The target is the CRISPR-associated endonuclease Cas6 from Prevotella, possibly a single domain of it.

Target sequence: MEIKTMSVVFKNRLSFREVPLLRGALLHLANGDSMLFHDHIGDKLRYRYPLVQYREFGGYASLFCLGDGVVAVEGLLCAASSAEVRIGRREEKLLVDSETRLNDELSLSDVFQEYTIRRYLPLNQENYARYKTLDSIVDRYQMIEKCLIGNILSFAKSMGMFFDQQIEVKIQDVANTHEYTYKKVRMLGFDLKFKANVSLPRHIALGKGVSIGFGEIFCK

Starting minibinder sequence: EDEIDERRRRARNRIVFFLFNLMRQLKDRLERLESSGSSSSNSKRIKEIRKILKILNDIAQRLLERRR

Predicted complex (target, then binder):
């Protein structure tokens, strides 16, 4: 299955902490166009992967979008080309620096593919409590591997793909762990490398907080 | 100096990853022994593997630097 994606990098500076403010500004600019943030399109799924995601790239504001989100972002940027937006307390003209369009494969792979993932939030509050009770590093990392599998399956389902075979994920390295505040809850975040028997589109995000920059994957 | 610290951190992560894989293999063997029934031979090996897993886990946790 091929997934169309677009990444937009702006000339406007933004820290990661400010990404929710960018989201607020662009929601306001969209003037109630609910296609960007609907739970569903028509009578499809009640839960869906966010097709427009707000990010920070190298200290600059950025967007990532997939499928129908590409058309939505194109319309938004056309409307925003000369408009000032309010990001927190400052008003800025939103200026596009670059747009990158990709058409990437989502499929099972006979060969394990290597990925890194940054600011990955795999654990809800209940699972984080359970995670902390595990004494063994093997048990902890295997729990995270199961979370990654679930997030990949959920992403694929949202794109309309169902895998006929079990996917496998194996953590190869854990570079960092860090606590983040997300929706007023402390969550454990991971920077890690994993391999999986699945081809994933470049730059998709997995886990919690994907709409605001958590859990972006990178290919090796 | 920052380069030295980063190299030490990468070296620690490699060791932790090696220990993680070794512990995964031992845990798989432990589960097979536990499901194949209880014998005095299996009980002895199960006890030995659990002891080894605890030692490896203690080493891995020290290397992970949970406290800075």
């Amino acid at each position: 299955m091929e997934i169309k994606t677009m990444s937009v990098v702006f000339k406007n500076r933004l820290s990661f902490r400010e990404v929710p403010l960018l989201r607020g500004a662009l929601l306001h600019l969209a003037n109630g166009d609910s296609m960007l943030f609907h739970d569903h399109i028509g009578d499809k799924l009640r839960y869906r992967y966010p097709l427009v995601q707000y990010r920070e790239f190298g200290g600059y504001a950025s967007l990532f979008c997939l499928g129908d989100g590409v058309v939505a972002v194109e319309g938004l940027l056309c409307a925003a080309s000369s408009a000032e937006v309010r990001i927190g307390r400052r008003e800025e003209k939103l200026l596009v620096d670059s747009e990158t369009r990709l058409n990437d494969e989502l499929s099972l792979s006979d060969v394990f593919q290597e990925y890194t993932i940054r600011r990955y939030l795999p654990l809800n509050q209940e699972n984080y409590a359970r995670y902390k009770t595990l004494d063994s590093i093997v048990d902890r990392y295997q729990m995270i591997e199961k979370c990654l599998i679930g997030n990949i399956l959920s992403f694929a389902k949202s794109m309309g793909m169902f895998f006929d075979q079990q996917i496998e994920v194996k953590i190869q390295d854990v570079a960092n762990t860090h606590e983040y505040t997300y929706k007023k809850v402390r969550m454990l975040g991971f920077d890690l490398k994993f391999k999986a028997n699945v081809s994933l589109p470049r730059h998709i995000a997995l886990g919690k907080g994907v709409s605001i920059g958590f859990g972006e994957i990178f290919c090796k | 100096e920052d380069e030295i610290d980063e190299r030490r951190r990468r070296a620690r992560n490699r060791i932790v990853f090696f220990l993680f894989n070794l512990m995964r293999q031992l845990k798989d063997r432990l589960e097979r022994l536990e499901s194949s029934g209880s014998s005095s031979s299996n009980s002895k090996r199960i006890k030995e593997i659990r002891k080894i897993l605890k030692i490896l886990n203690d080493i891995a946790q020290r290397l992970l630097e949970r406290r800075r």

All structures and effects described here were predicted by computation and assessed at the binding interface, not measured.

The first round put serine in place of the binder's Arg9 and tyrosine in place of Phe20, and predicted affinity was essentially unchanged. The starting design had no reliable placement on the target. In the variant, Tyr20, on the first helix, lay against the target's Ile137, Val138 and Tyr141 and hydrogen-bonded to Glu145, while Ser9 made no lasting contact. The starting design remained the baseline.

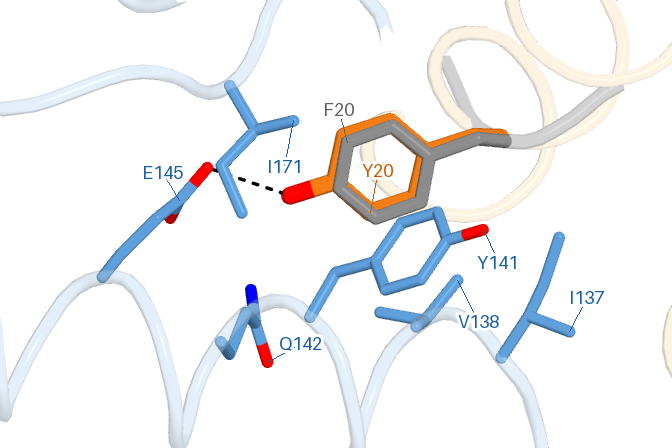
Tyrosine (orange) in place of Phe20 (gray), with target residues in blue, including Ile137, Val138, Tyr141 and Glu145. These views use one predicted model apiece and draw its polar contacts as dashes; the description keeps to bonds found in a majority of the models.

Isoleucine in place of Arg66, in round two, also left predicted affinity about level. This position, in the binder's tail, had no consistent contact with the target and was not changed in the baseline.

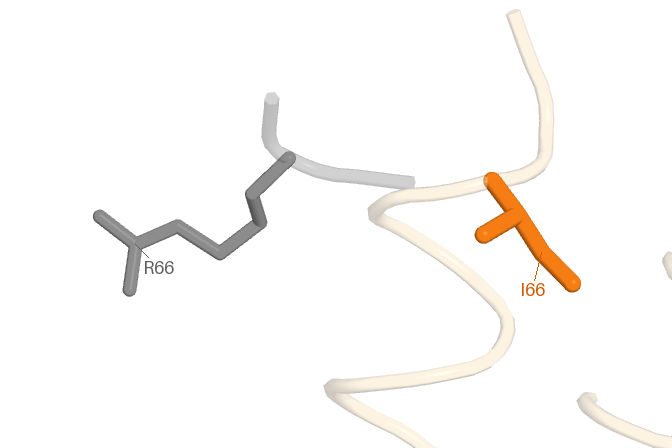
Isoleucine in place of Arg66, with the old binder laid onto the new pose and no target residue near enough to draw.

Round three combined tyrosine in place of Phe17, histidine in place of Asn57 and lysine in place of Arg66, and was predicted to destabilize the complex. Neither design could be placed reliably, so contacts could not explain the loss. All three mutations were dropped.

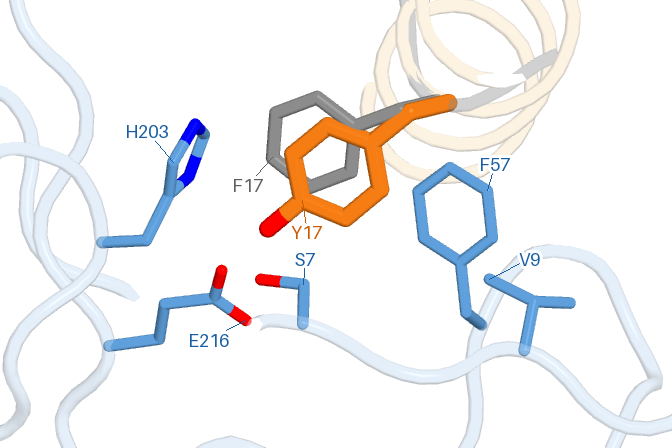
Tyrosine in place of Phe17, with the old binder laid onto the new pose, near the target's Ser7, Val9, Phe57, His203 and Glu216.

With leucine in place of Phe20 in round four, predicted affinity was higher. The binder now had a credible pose, with Leu20 nestled against the target's Ile137, Val138 and Tyr141. This hydrophobic patch on a target helix may suit a smaller aliphatic side chain better than an aromatic ring. The variant became the baseline.

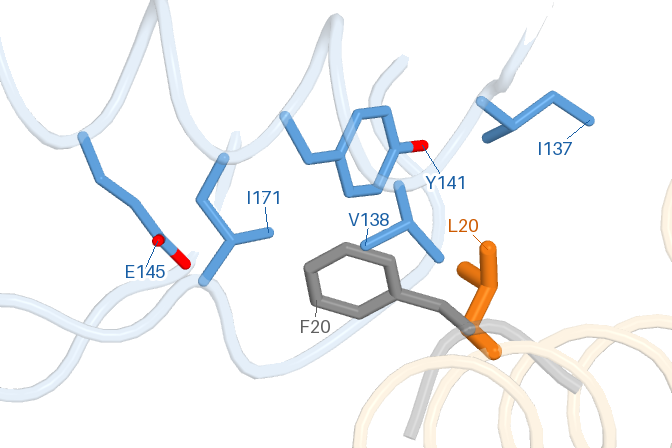
Leucine in place of Phe20, beside the target's Ile137, Val138 and Tyr141.

Round five tried methionine in place of Asn13, which lowered predicted affinity. Asn13 had rested on the target's Val174, whereas methionine only grazed Tyr141, Asp173 and Val174, and the binder's Val16 lost its hold on Val174 too. The longer, nonpolar side chain apparently gave up packing without supplying anything in return, and Asn13 stayed.

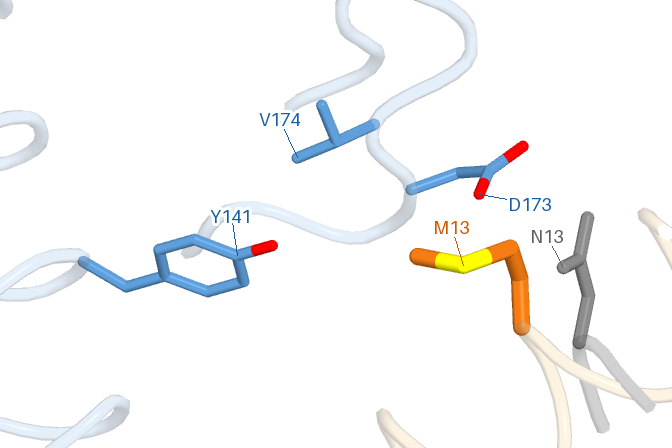
Methionine in place of Asn13, near the target's Tyr141, Asp173 and Val174.

Tyrosine in place of Gln61, on the second helix, was predicted to stabilize the complex in round six. Both residues hydrogen-bonded to the backbone of the target's Asp135 and leaned on Ile137, and the binder's Lys27 lost a hydrogen bond to Gln142. The contacts thus offered no clear explanation, although the ring may cover Ile137 more fully. Tyr61 joined the baseline.

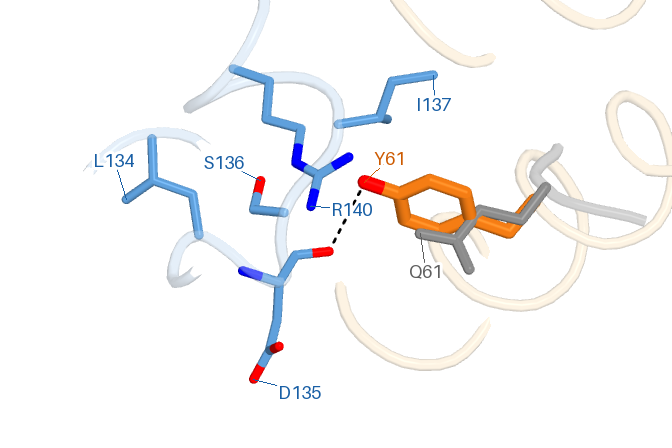
Tyrosine in place of Gln61, beside the target's Asp135, Ile137 and Arg140.

Round seven introduced aspartate in place of Asn13, lysine in place of Arg24 and tyrosine in place of Lys27, and predicted affinity fell steeply. The variant no longer had a dependable pose. In the baseline, Arg24 and Lys27 both lay against the target's Val138 and formed salt bridges with Glu145 and Asp139, respectively. Tyrosine cannot form a salt bridge, lysine has a shorter reach than arginine, and Asp13 may have been repelled by the target's Asp173. These possible causes could not be separated, and the set was discarded.

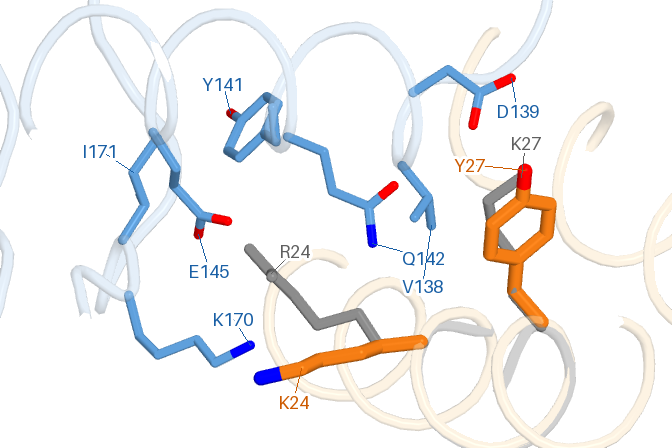
Lysine in place of Arg24 and tyrosine in place of Lys27, laid onto the earlier pose near the target's Val138, Asp139 and Glu145.

Predicted affinity was lower in round eight, with proline in place of Gln25. Neither residue engaged the target, but proline disrupts helical hydrogen bonding and probably distorted the first helix. Consistent with that, the binder's Asn13 and Val16 came off the target's Val174, and Arg24 came off Val138. New contacts from Ala60 to the target's Ile137 and from Tyr61 to Arg140 evidently did not compensate. Gln25 was retained.

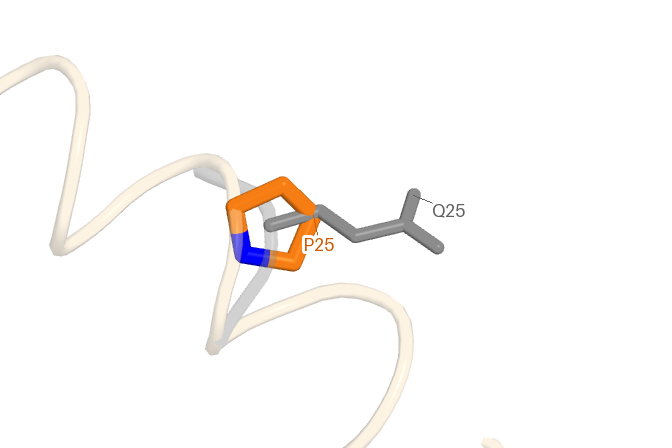
Proline in place of Gln25, with no target residue near enough to draw.

In round nine, valine in place of Leu20 was predicted to stabilize the complex. Valine kept contact with the target's Ile137 and Tyr141 but gave up Val138. Meanwhile the binder's Phe17 settled onto Tyr141, Ile171 and Val174, as Asn13 and Val16 lost their packing on Val174. The smaller side chain may have let the helix reseat, so that the benefit came through a neighbor. Val20 was carried forward.

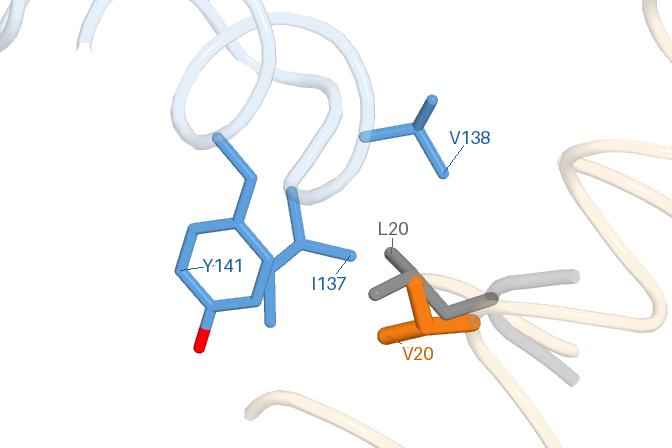
Valine in place of Leu20, beside the target's Ile137, Val138 and Tyr141.

Methionine in place of Phe17 made little difference to predicted affinity in round ten. Like phenylalanine, it lay across the target's Tyr141 and the strand residues Ile171, Gln172 and Asp173, although it missed Val174. A flexible hydrophobic chain seemed to serve as well as a ring. The baseline kept Phe17.

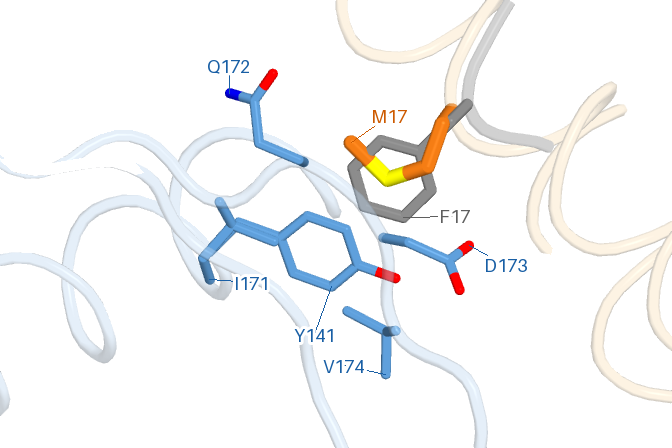
Methionine in place of Phe17, against the target's Tyr141 and Ile171 through Val174.

Round eleven paired arginine in place of Asn13 with methionine in place of Phe17, and predicted affinity rose. Asn13 had by then only brushed the target's strand, whereas Arg13 formed a salt bridge with Asp173 and packed against it and Ala175. Met17 made the same contacts as when tried alone, and the binder's Arg24 lost a hydrogen bond to the backbone of Ile171. Because Met17 alone had been neutral, the gain most likely came from arginine's charge and reach, at least alongside methionine. Both entered the baseline.

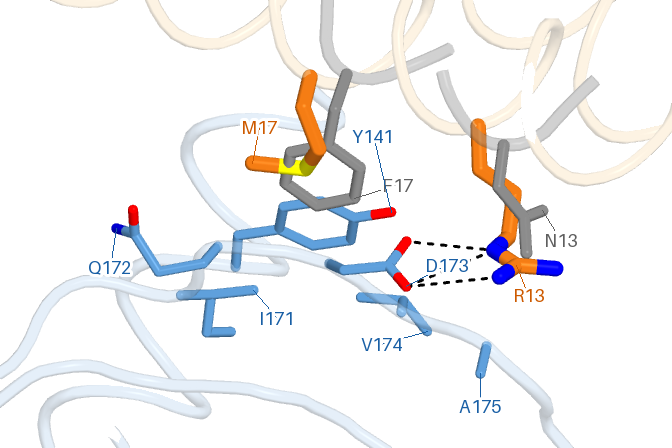
Arginine in place of Asn13 and methionine in place of Phe17, near the target's Tyr141 and Ile171 through Ala175.

Methionine in place of Glu1, tyrosine in place of Leu53 and alanine in place of Glu65 were together predicted to stabilize the complex in round twelve. Leu53 had made no lasting contact, but Tyr53 reached the target's loop residue Ser136, packing against it and forming a hydrogen bond. Positions 1 and 65 stayed clear of the target, and the binder's Arg13 kept its salt bridge to Asp173 while losing its packing there. Tyr53 was the plausible contributor, but it was never tested alone. All three were kept.

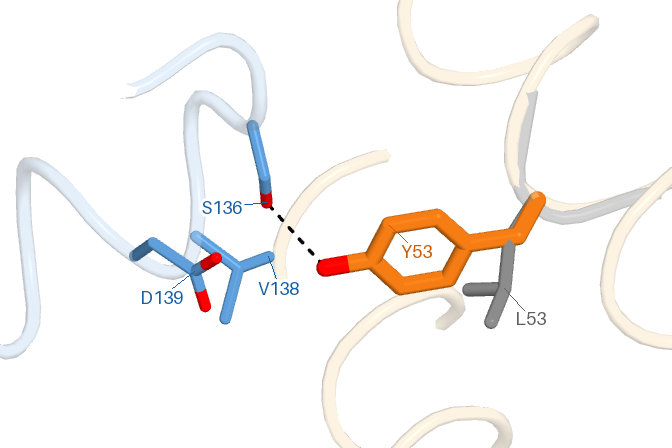
Tyrosine in place of Leu53, near the target's Ser136, Val138 and Asp139.

Round thirteen, with alanine in place of Ile4 and isoleucine in place of Leu64, left predicted affinity much as it was. Position 4 did not engage the target. Leu64 had skimmed the target's Ile137, and isoleucine added only a glancing touch on Tyr141. The baseline stood.

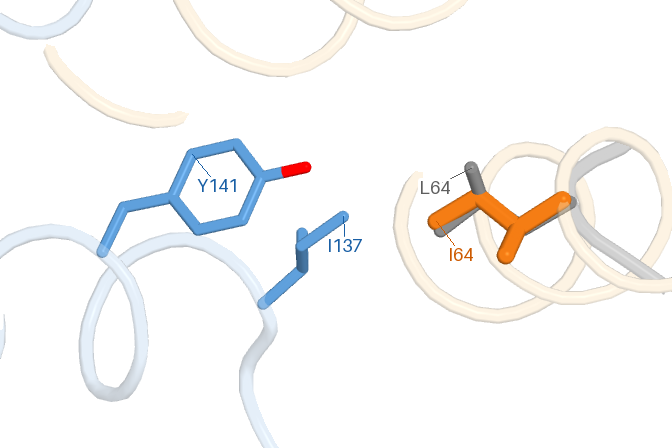
Isoleucine in place of Leu64, near the target's Ile137 and Tyr141.

Threonine in place of Asp2, serine in place of Arg8 and glutamate in place of Arg32 had no appreciable effect on predicted affinity in round fourteen. None of these first-helix positions held a contact with the target before or after, which probably explains why even a charge reversal was tolerated. None was adopted.

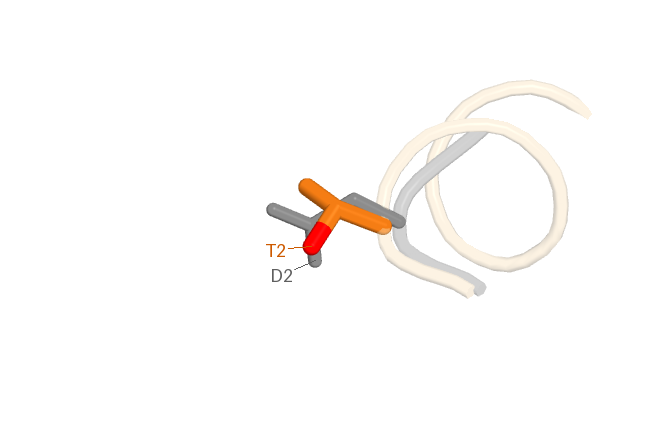
Threonine in place of Asp2, with no target residue close enough to show.

Round fifteen combined threonine in place of Asp2 with methionine in place of Ile59, and the predicted stability of the complex hardly moved. Ile59, on the second helix, made no regular contact with the target, nor did its replacement or either residue at position 2. The baseline was unchanged.

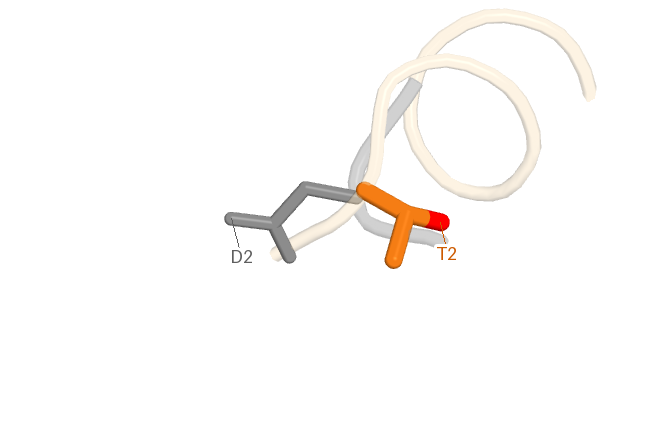
Threonine in place of Asp2, with no target residue in drawing range.

Histidine in place of Arg13, methionine in place of Arg24 and alanine in place of Lys27 were predicted to destabilize the complex severely in round sixteen. The salt bridges to the target's Asp173, Glu145 and Asp139 all disappeared, as did Lys27's hydrogen bond to Gln142. His13 instead hydrogen-bonded to the backbone of Val174, Met24 kept only the packing on Val138, and Ala27 lost touch with the target. New contacts from the binder's Arg9 to Asn176, and from Tyr61 to Asp135 and Arg140, did not make up the difference. Lost charge pairing was the likely cause, though no single bridge could be blamed, and the mutations were rejected.

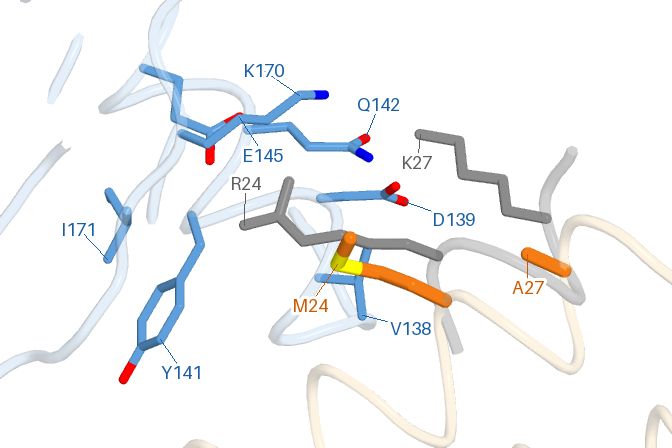
Methionine in place of Arg24 and alanine in place of Lys27, near the target's Val138, Asp139, Gln142 and Glu145.

The best design overall came from round twelve, with a confidently modelled interface and far higher predicted affinity than the start. It carried Met1, Arg13, Met17, Val20, Tyr53, Tyr61 and Ala65.

Final sequence: MDEIDERRRRARRRIVMFLVNLMRQLKDRLERLESSGSSSSNSKRIKEIRKIYKILNDIAYRLLARRR

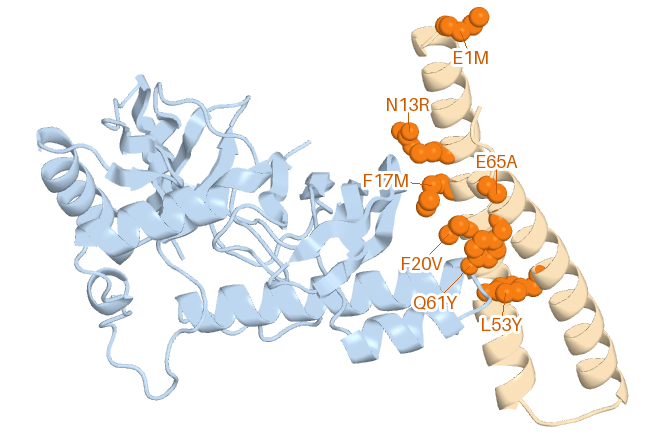
The final complex, with the target in pale blue, the binder in pale orange and side chains that differ from the start as orange spheres.

For this target, the predictions favor hydrophobic cover over its Ile137, Val138 and Tyr141, supplied by the binder's Val20, Met23, Ala60 and Tyr61. Position 20 did best with a small aliphatic side chain, while position 17 accepted phenylalanine or methionine across the target's Tyr141 and adjoining strand. Around this patch, they favor long, positively charged residues: Arg13 for the target's Asp173, Arg24 for Glu145 despite the nearby Lys170, and Lys27 for Asp139 and Gln142. On the second helix, they favor hydrogen-bonding side chains, with Tyr53 meeting the target's Ser136, and Asn57 and Tyr61 meeting the backbone of Asp135 and Ile137. They argue against an aromatic ring at position 20, methionine at 13, proline within the first helix and stripping out the basic residues together.